The target, an SMI1/KNR4 family protein: MCKIKNKSSMELKQYLKTNCHWENRVIISPNELVAIYSKANYQPTSKLIDFLIYFYNQEFQFPKVDVHFNLKKTLNDNPHYLFYDQFCELLHVSDICPFGEYEHGYMVLLVDSKNNIYGVMDDYVEGFGNDYFKMLNQLYNR

The starting minibinder, 75 residues long: SRLQRIAAGLSPDQRDELFTGIWDALKQRLRDLGLELQDLKDAANPDQAAIASVEAQIKAVNRAMRSAWEVMKSF

Predicted structure:
């Protein structure tokens, strides 16, 4: 179960439930997610899997920005053979994994092997820390 | 820019459709160029001039996508 722990996160949880129809329920098995990523040649962290079992294929219209976790779409938009080395070089990391898109797909959400979360468009990078709900809250409060 | 002038004359829904269409077209071109690059690199005697040309085209498409993104954000 995903926990929301601070006052700003409580507002986000309410918004997700009332405006985005989010139910805070497991949507997909971890094994199914691992299989999807394996086909795409990406290696998800366990923390990423723990997030995606609740958010897989969900789309959210926040006040200023859209974000979605349509995973197969995101992986097809950012195939490993073309983007993996580019992402790793840009972020100076040894491993990277896409998991969502925002701003009409122009920004891709990435996580590294240490669970740092980034949004990337070409050579533009923004950091979201290492907490997926903090990332959602930052997008919600744009 | 021409893109900014075109977009400024559109409704919000029409702008969303425009920028989604641009994104789709540029992503498809990236996929096509990426497959071409793989084929060139996998050849028995790789043509380095062709590889460099395709790599330059990939960079140009990424810059075009960045430019479209910046115009979209201005609205």
């Amino acid at each position: 179960m995903c926990k929301i722990k601070n006052k700003s996160s409580m507002e986000l949880k309410q918004y997700l439930k009332t405006n985005c129809h989010w139910e805070n329920r497991v949507i997909i098995s971890p094994n199914e997610l691992v299989a999807i990523y394996s086909k795409a040649n990406y290696q998800p962290t366990s923390k990423l899997i723990d997030f995606l079992i609740y958010f897989y294929n969900q789309e959210f219209q926040f006040p200023k920005v859209d974000v979605h976790f349509n995973l197969k779409k995101t992986l097809n938009d950012n195939p490993h053979y073309l983007f993996y080395d580019q992402f790793c070089e840009l972020l100076h990391v040894s491993d990277i994994c896409p998991f969502g898109e925002y701003e009409h797909g122009y920004m891709v959400l990435l996580v590294d092997s240490k669970n740092n979360i980034y949004g990337v468009m070409d050579d533009y990078v923004e950091g979201f820390g290492n907490d997926y709900f903090k990332m959602l809250n930052q997008l919600y409060n744009r | 820019s021409r893109l900014q002038r075109i977009a400024a004359g559109l409704s919000p829904d029409q702008r969303d459709e425009l920028f989604t269409g641009i994104w789709d077209a540029l992503k498809q071109r990236l996929r096509d160029l990426g497959l071409e690059l793989q084929d060139l690199k996998d050849a028995a005697n790789p043509d380095q001039a062709a590889i460099a040309s395709v790599e330059a085209q990939i960079k140009a498409v990424n810059r075009a996508m960045r430019s479209a993104w910046e115009v979209m954000k201005s609205f």

The site centres on a target loop running from Glu103 to Tyr106, flanked by the target's Asp77 and Tyr81 and its stretch from Met121 to Tyr124. The binder meets it with helices 2 and 3. All structures and binding effects here are computed, not measured. Each step modifies the best design so far, called the parent.

Problem: Relative to the starting design, would Lys27Glu/Asn62His be expected to raise or lower binding?

Solution: Lower it sharply, most likely. In helix 2, Lys27 hydrogen-bonds to the target's Asn78 and Asp77 backbone, while Asn62 in helix 3 only grazes the target. The variant has no reliable placement. Glutamate may repel Asp77, but either substitution could be responsible.

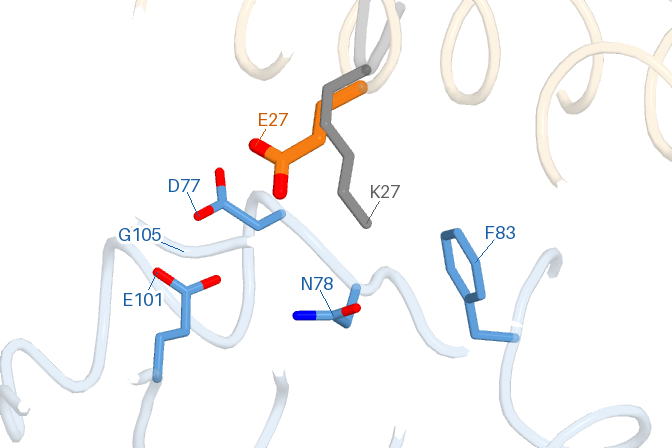
Lys27Glu on the parent's pose, with the old side chain gray, the new one orange and target residues, including Asp77 and Asn78, blue. Dashes in these pictures mark polar contacts in a single prediction; only those that persist from model to model count as bonds in the text.

Problem: With Phe19Ser, does the modelled binder become less sticky?

Solution: Yes, it is predicted to be less sticky. This helix 2 position keeps its backbone hydrogen bond to target Tyr106 but stops resting against it, and binder Met72 loses its contacts too. The phenyl ring probably supports a shared nonpolar patch.

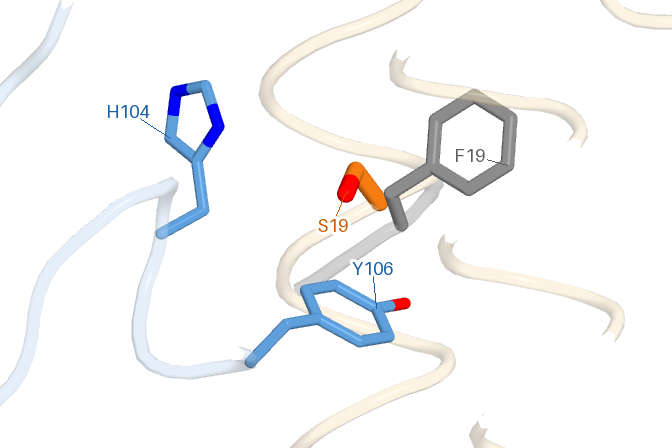
Phe19Ser beside target His104 and Tyr106.

Problem: Is Leu35Asn/Arg66Asn predicted to bind more strongly?

Solution: No, the prediction is far weaker binding, with no dependable pose. The parent's Leu35 lies against target Tyr81, and its Arg66 forms a salt bridge with target Asp123. Asparagine offers neither the greasy surface nor the charge, and both losses may matter.

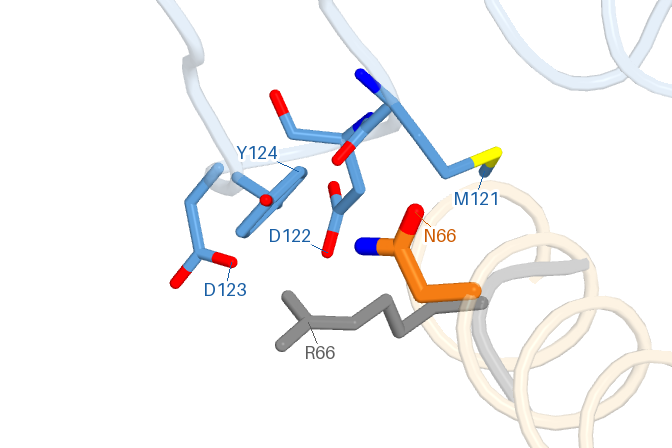
Arg66Asn on the parent's pose, near target Met121, Asp122 and Asp123.

Problem: Should we expect Phe19Leu/Ile22Tyr to raise or lower binding?

Solution: Lower it greatly, by prediction. Binder Phe19 leans on target Tyr106, which nearby Ile22 just brushes. Removing one ring and adding another may spoil that fit, though no trustworthy pose emerges to confirm it.

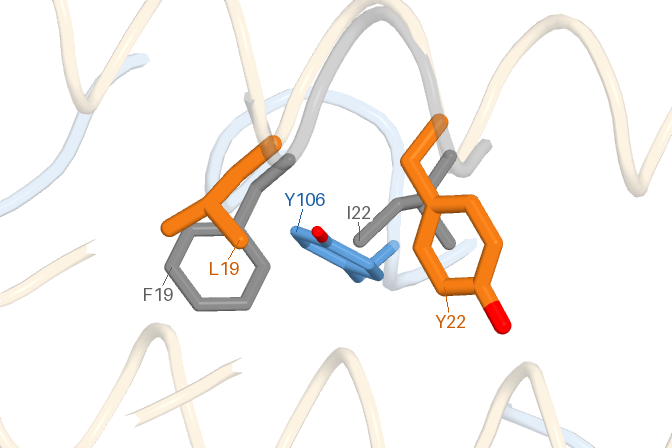
Phe19Leu/Ile22Tyr beside target Tyr106.

Problem: Does Arg31Lys/Ala68Ser loosen the predicted grip?

Solution: No, the computed grip tightens, and this becomes the parent. Where Arg31 only skimmed the surface, Lys31 hydrogen-bonds to the target's Asn76 backbone, touches its Pro79 and uses its own backbone to bond with target Tyr81. In helix 3, Ser68 keeps alanine's contact with target Tyr106 and adds a hydrogen bond. Either gain could explain the result.

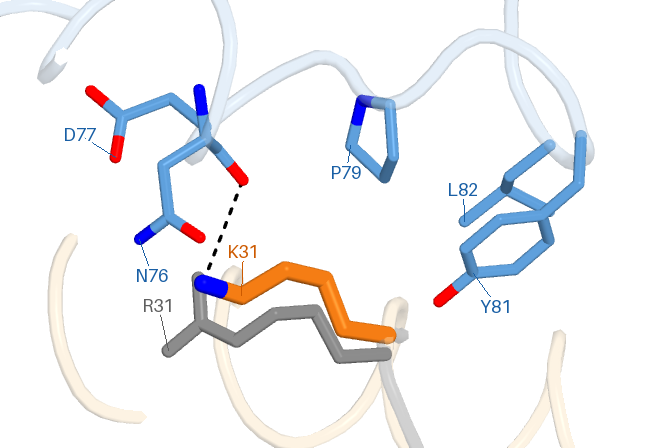
Arg31Lys among target Asn76, Asp77, Pro79 and Tyr81.

Problem: Is Asp16Tyr/Ile58Leu predicted to bind more strongly?

Solution: No, it is modelled as much weaker, without a settled pose. Binder Asp16 hydrogen-bonds to target His104, whereas Ile58 hardly reaches target Leu82. A bulky tyrosine might crowd the histidine, but its effect is not isolated.

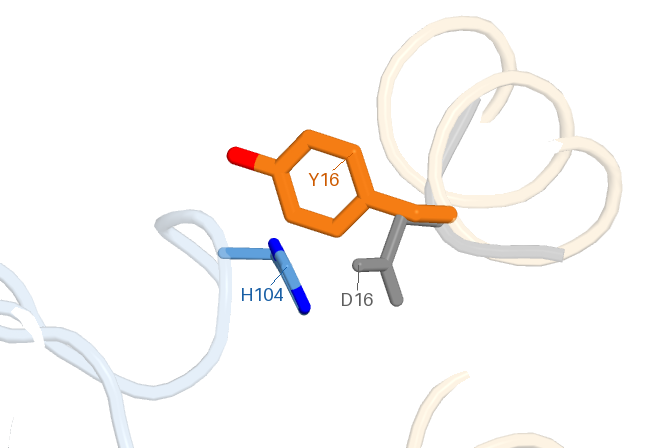
Asp16Tyr on the parent's pose, beside target His104.

Problem: Would Trp23Asn be expected to raise or lower binding?

Solution: Raise it, according to the prediction, so Asn23 is carried forward. This smaller helix 2 residue keeps the hydrogen bond to the target's Gly105 backbone but gives up contact with target Asp77. Binder Lys27 trades its earlier hydrogen bonds for one to that same glycine backbone and a salt bridge with target Glu101. Removing the large ring plausibly lets the lysine reach these partners.

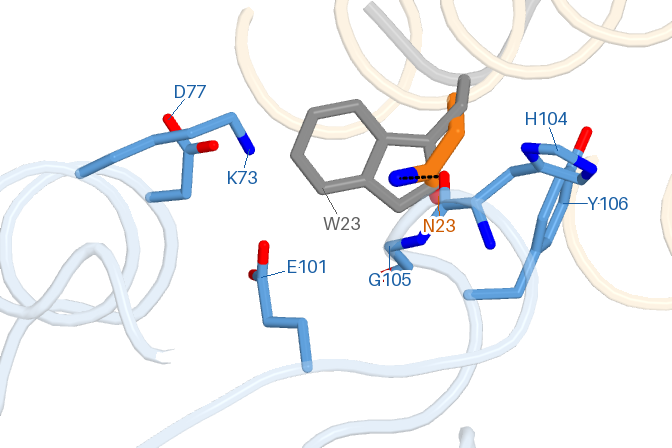
Trp23Asn with target Asp77, Glu101, Gly105 and Tyr106.

Problem: With Asp16Ser, does the modelled binder become less sticky?

Solution: No, it is predicted to be about equally sticky, and the parent keeps Asp16. Serine has less contact with target His104 but still hydrogen-bonds to it, suggesting that a negative charge is unnecessary here.

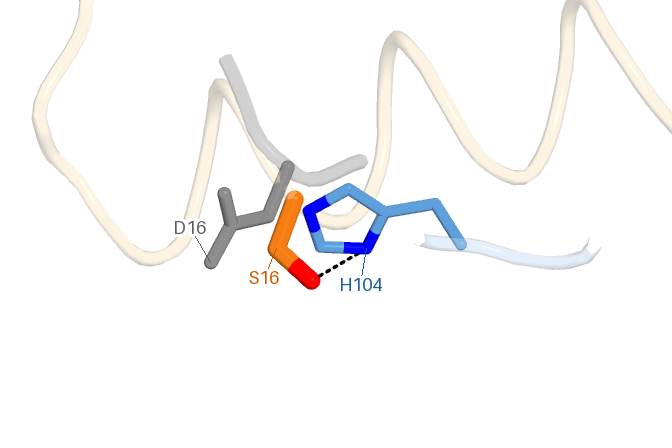
Asp16Ser beside target His104.

Problem: Is stronger binding predicted for Gln38Trp/Lys73Gln?

Solution: No, computed binding falls steeply, and the binder cannot be placed with confidence. Glutamine cannot reproduce the salt bridge from binder Lys73 to target Glu103, and tryptophan adds bulk where Gln38 scarcely meets target Tyr81. The two effects cannot be separated.

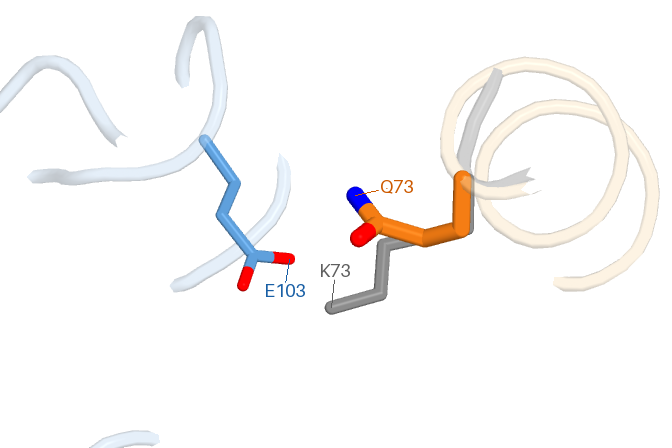
Binder Lys73Gln on the parent's pose, beside target Glu103.

Problem: Relative to the parent, should Asn23Ser/Met65Lys raise or lower predicted binding?

Solution: Raise it, most likely, and both substitutions join the parent. Ser23 hydrogen-bonds along the target backbone at His104, Gly105 and Tyr106, as though a short hydroxyl fits snugly against the loop. In helix 3, Lys65 keeps methionine's contact with target Tyr106 and also reaches target Met121, presumably using its long hydrocarbon stem. Binder Lys27 gains a salt bridge to target Asp77. The credit belongs to the pair.

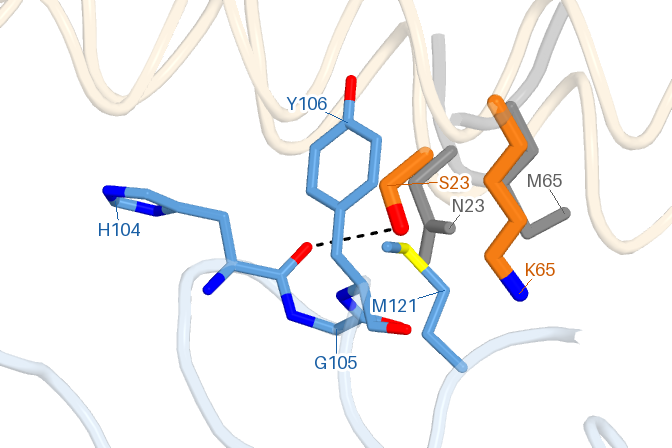
Asn23Ser/Met65Lys with target His104, Gly105, Tyr106 and Met121.

Problem: Does Ser68Met/Met72Trp make the modelled binder less sticky?

Solution: Yes, it is expected to hold less well. Met68 touches target Tyr106 without serine's hydrogen bond. Trp72 gains a hydrogen bond to target His104 but loses contact with that tyrosine. The new bond apparently does not repay the losses.

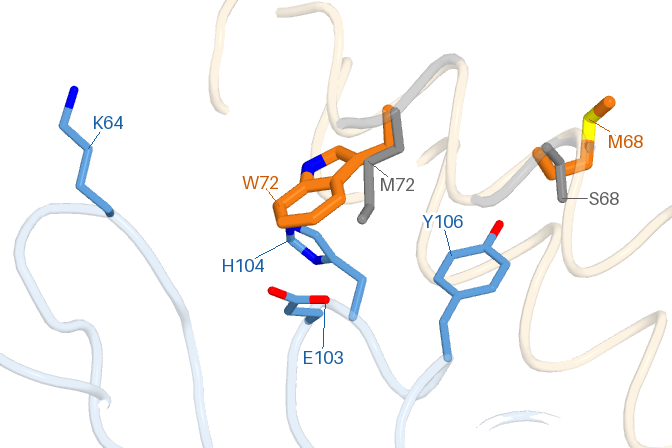
Ser68Met/Met72Trp near target Glu103, His104 and Tyr106.

Problem: Is Ser23Phe/Lys31His predicted to bind more strongly?

Solution: No, far more weakly in the computation. Phe23 covers target Gly105 and Tyr106 but has no hydroxyl for their backbone. His31 hydrogen-bonds to target Asn76 yet loses lysine's reach across target Asp77, Pro79 and Tyr81. Helix 2 seems to be loosened at both places.

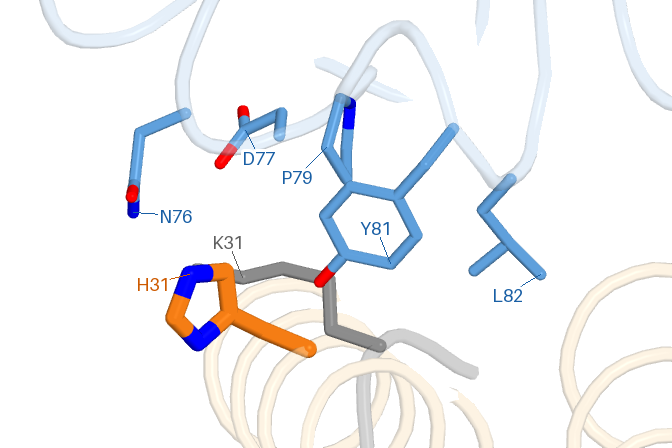
Lys31His among target Asn76, Asp77, Pro79 and Tyr81.

Problem: Would Gln38Leu be expected to raise or lower binding?

Solution: Neither; predicted binding is about the same, and the parent stays. Leucine settles against target Tyr81, which glutamine only grazed, so extra nonpolar contact at this edge seems to add little.

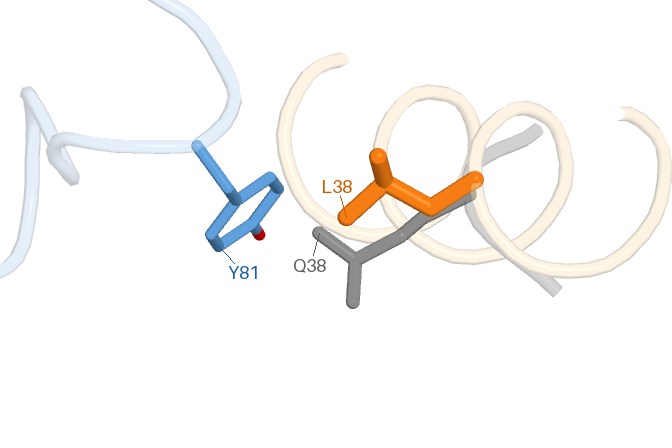
Gln38Leu beside target Tyr81.

Problem: With Lys27Thr/Asn62Glu, does the predicted grip slacken?

Solution: Yes, the computed grip is far weaker. The binder adopts a different pose, in which neither new residue holds a lasting contact. Threonine cannot replace Lys27's salt bridges to target Asp77 and Glu101, and Glu62 brings an acid to where Asn62 met target Asp122. Both probably suit this acidic surface poorly.

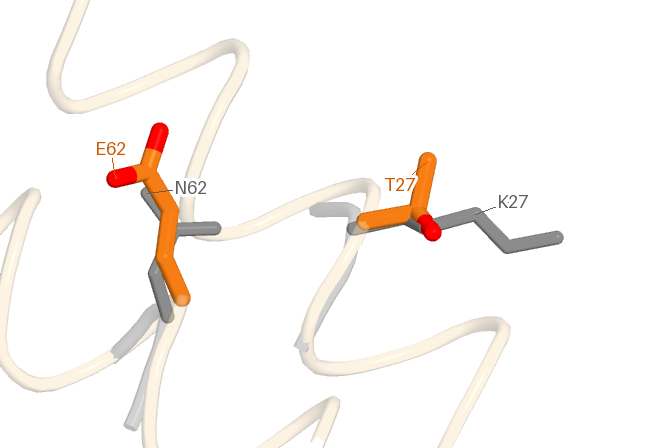
Lys27Thr/Asn62Glu, with the parent laid onto the new pose.

Problem: Is Leu35Met/Lys65Leu predicted to bind more strongly?

Solution: No, it is modelled as weaker. Met35 still meets target Tyr81, and Leu65 still meets target Tyr106 and Met121, so these contacts do not explain the drop. Binder Ser23 does lose hydrogen bonds to the target's Gly105 and Tyr106 backbone, but that need not be the cause.

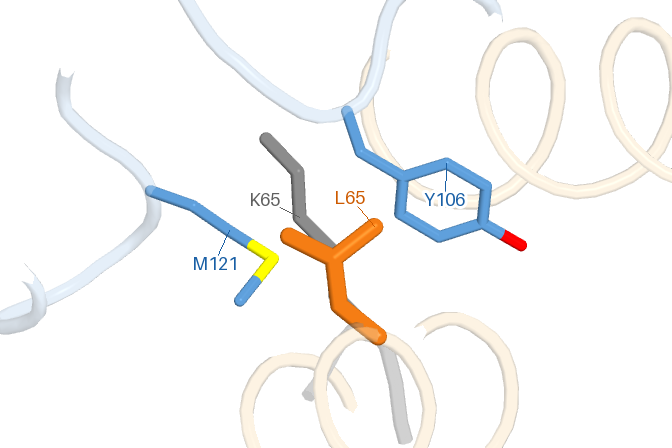
Lys65Leu beside target Tyr106 and Met121.

Problem: Should we expect Ser68Met alone to raise or lower binding?

Solution: Lower it, by prediction. Methionine again touches target Tyr106 without hydrogen-bonding to it, and binder Lys31 loses some of its hold on target Asn76. With the substitution isolated, we can infer that serine's hydroxyl, its small size or both are useful here.

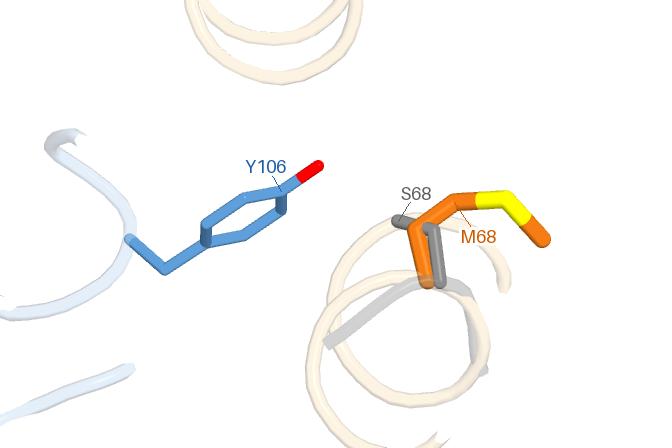
Ser68Met beside target Tyr106.

Problem: With Ser23Leu/Lys65Ala, does the modelled binder become less sticky?

Solution: Yes, it is predicted to be less sticky. Leu23 sits against the target loop without bonding to its backbone, and Ala65 hardly reaches target Tyr106 and Met121. Binder Phe19 regains contact with that tyrosine, apparently without making up the difference.

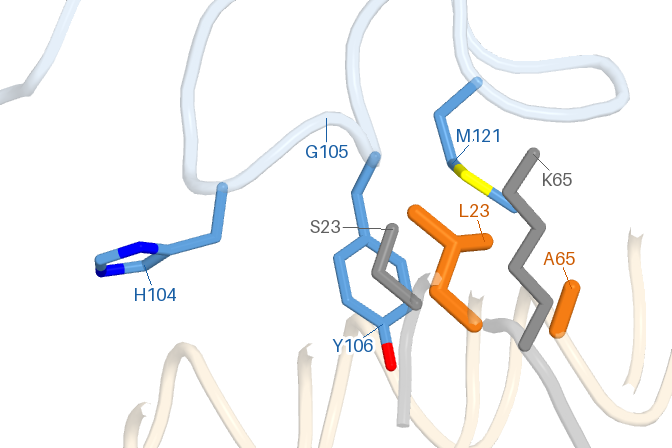
Ser23Leu/Lys65Ala with target His104, Gly105, Tyr106 and Met121.

Problem: Is stronger binding predicted for Arg2Glu/Gly21Ala?

Solution: No, computed binding is comparable, and neither substitution is kept. These positions, in helices 1 and 2, make no persistent target contact before or after. Binder Ser23 loses its bonds to the target's Gly105 and Tyr106 backbone here too, which cautions against explaining an outcome by those bonds alone.

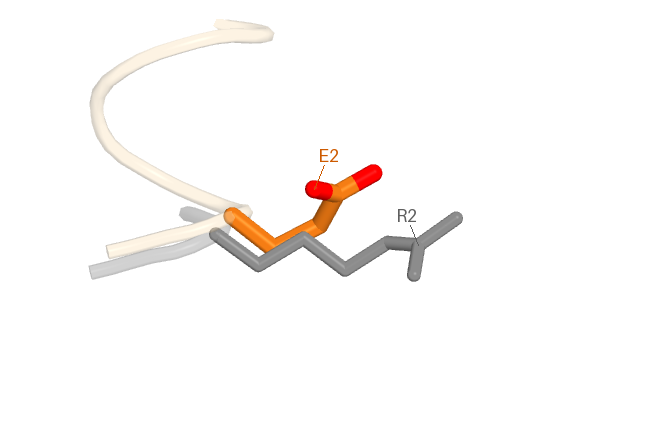
Arg2Glu, with no target residue close enough to draw.

Problem: Would Asp16Thr/Lys65Ile be expected to raise or lower binding?

Solution: Lower it substantially, the prediction says. The pose shifts, Thr16 loses target His104, and Ile65 loses target Tyr106 and Met121. Both new side chains branch close to the backbone and may fit these helical positions awkwardly, but neither is tested alone.

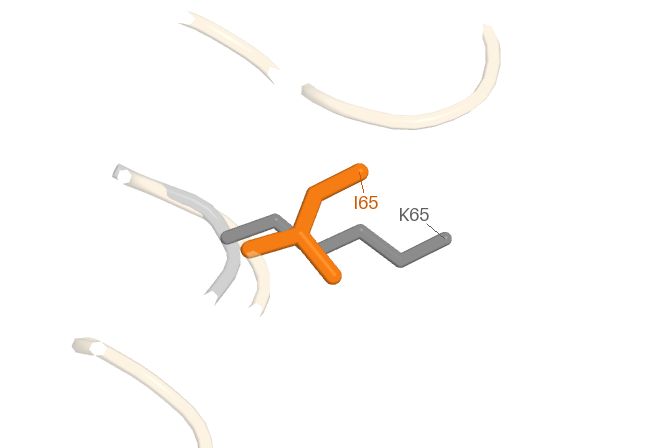
Lys65Ile, with the parent laid onto the new pose.

The best design is the parent formed by the Asn23Ser/Met65Lys step. It differs from the start by Trp23Ser/Arg31Lys/Met65Lys/Ala68Ser and is predicted to bind far better, with a confidently modelled interface.

Its sequence: SRLQRIAAGLSPDQRDELFTGISDALKQRLKDLGLELQDLKDAANPDQAAIASVEAQIKAVNRAKRSSWEVMKSF

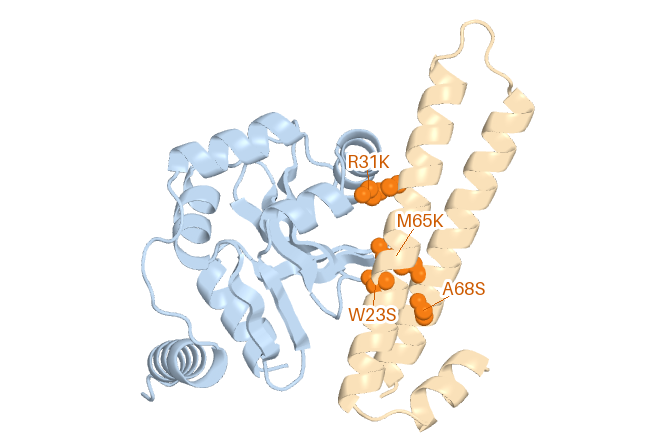
The final complex, with the target pale blue, the binder pale orange and side chains that differ from the start as orange spheres.

What, then, does this target want from a binder? Along helix 2, the predictions favor a small polar residue at position 23, able to hydrogen-bond to the backbone of the target loop. They favor lysine at 27, between target Asp77 and Glu101, and at 31, reaching across target Asn76 and Pro79. Either aspartate or serine at 16 can partner target His104, while binder Leu35 covers target Tyr81.

Along helix 3, the favored design surrounds target Tyr106 with a long lysine at 65, a small hydroxyl at 68, methionine at 72 and the ring of Trp69, which no step varies. Binder Arg66 and Lys73 supply positive partners for target Asp123 and Glu103. Phe19 on helix 2 is also worth keeping, although it is tested only in the starting design.

The predictions disfavor bulky nonpolar residues at binder position 23, methionine at 68, short or branched side chains at 65, and removing positive charges that face the target's acids. Much of this rests on paired substitutions. The clearest single lessons are the predicted preferences for asparagine over tryptophan at 23, serine over methionine at 68, and phenylalanine over serine at 19.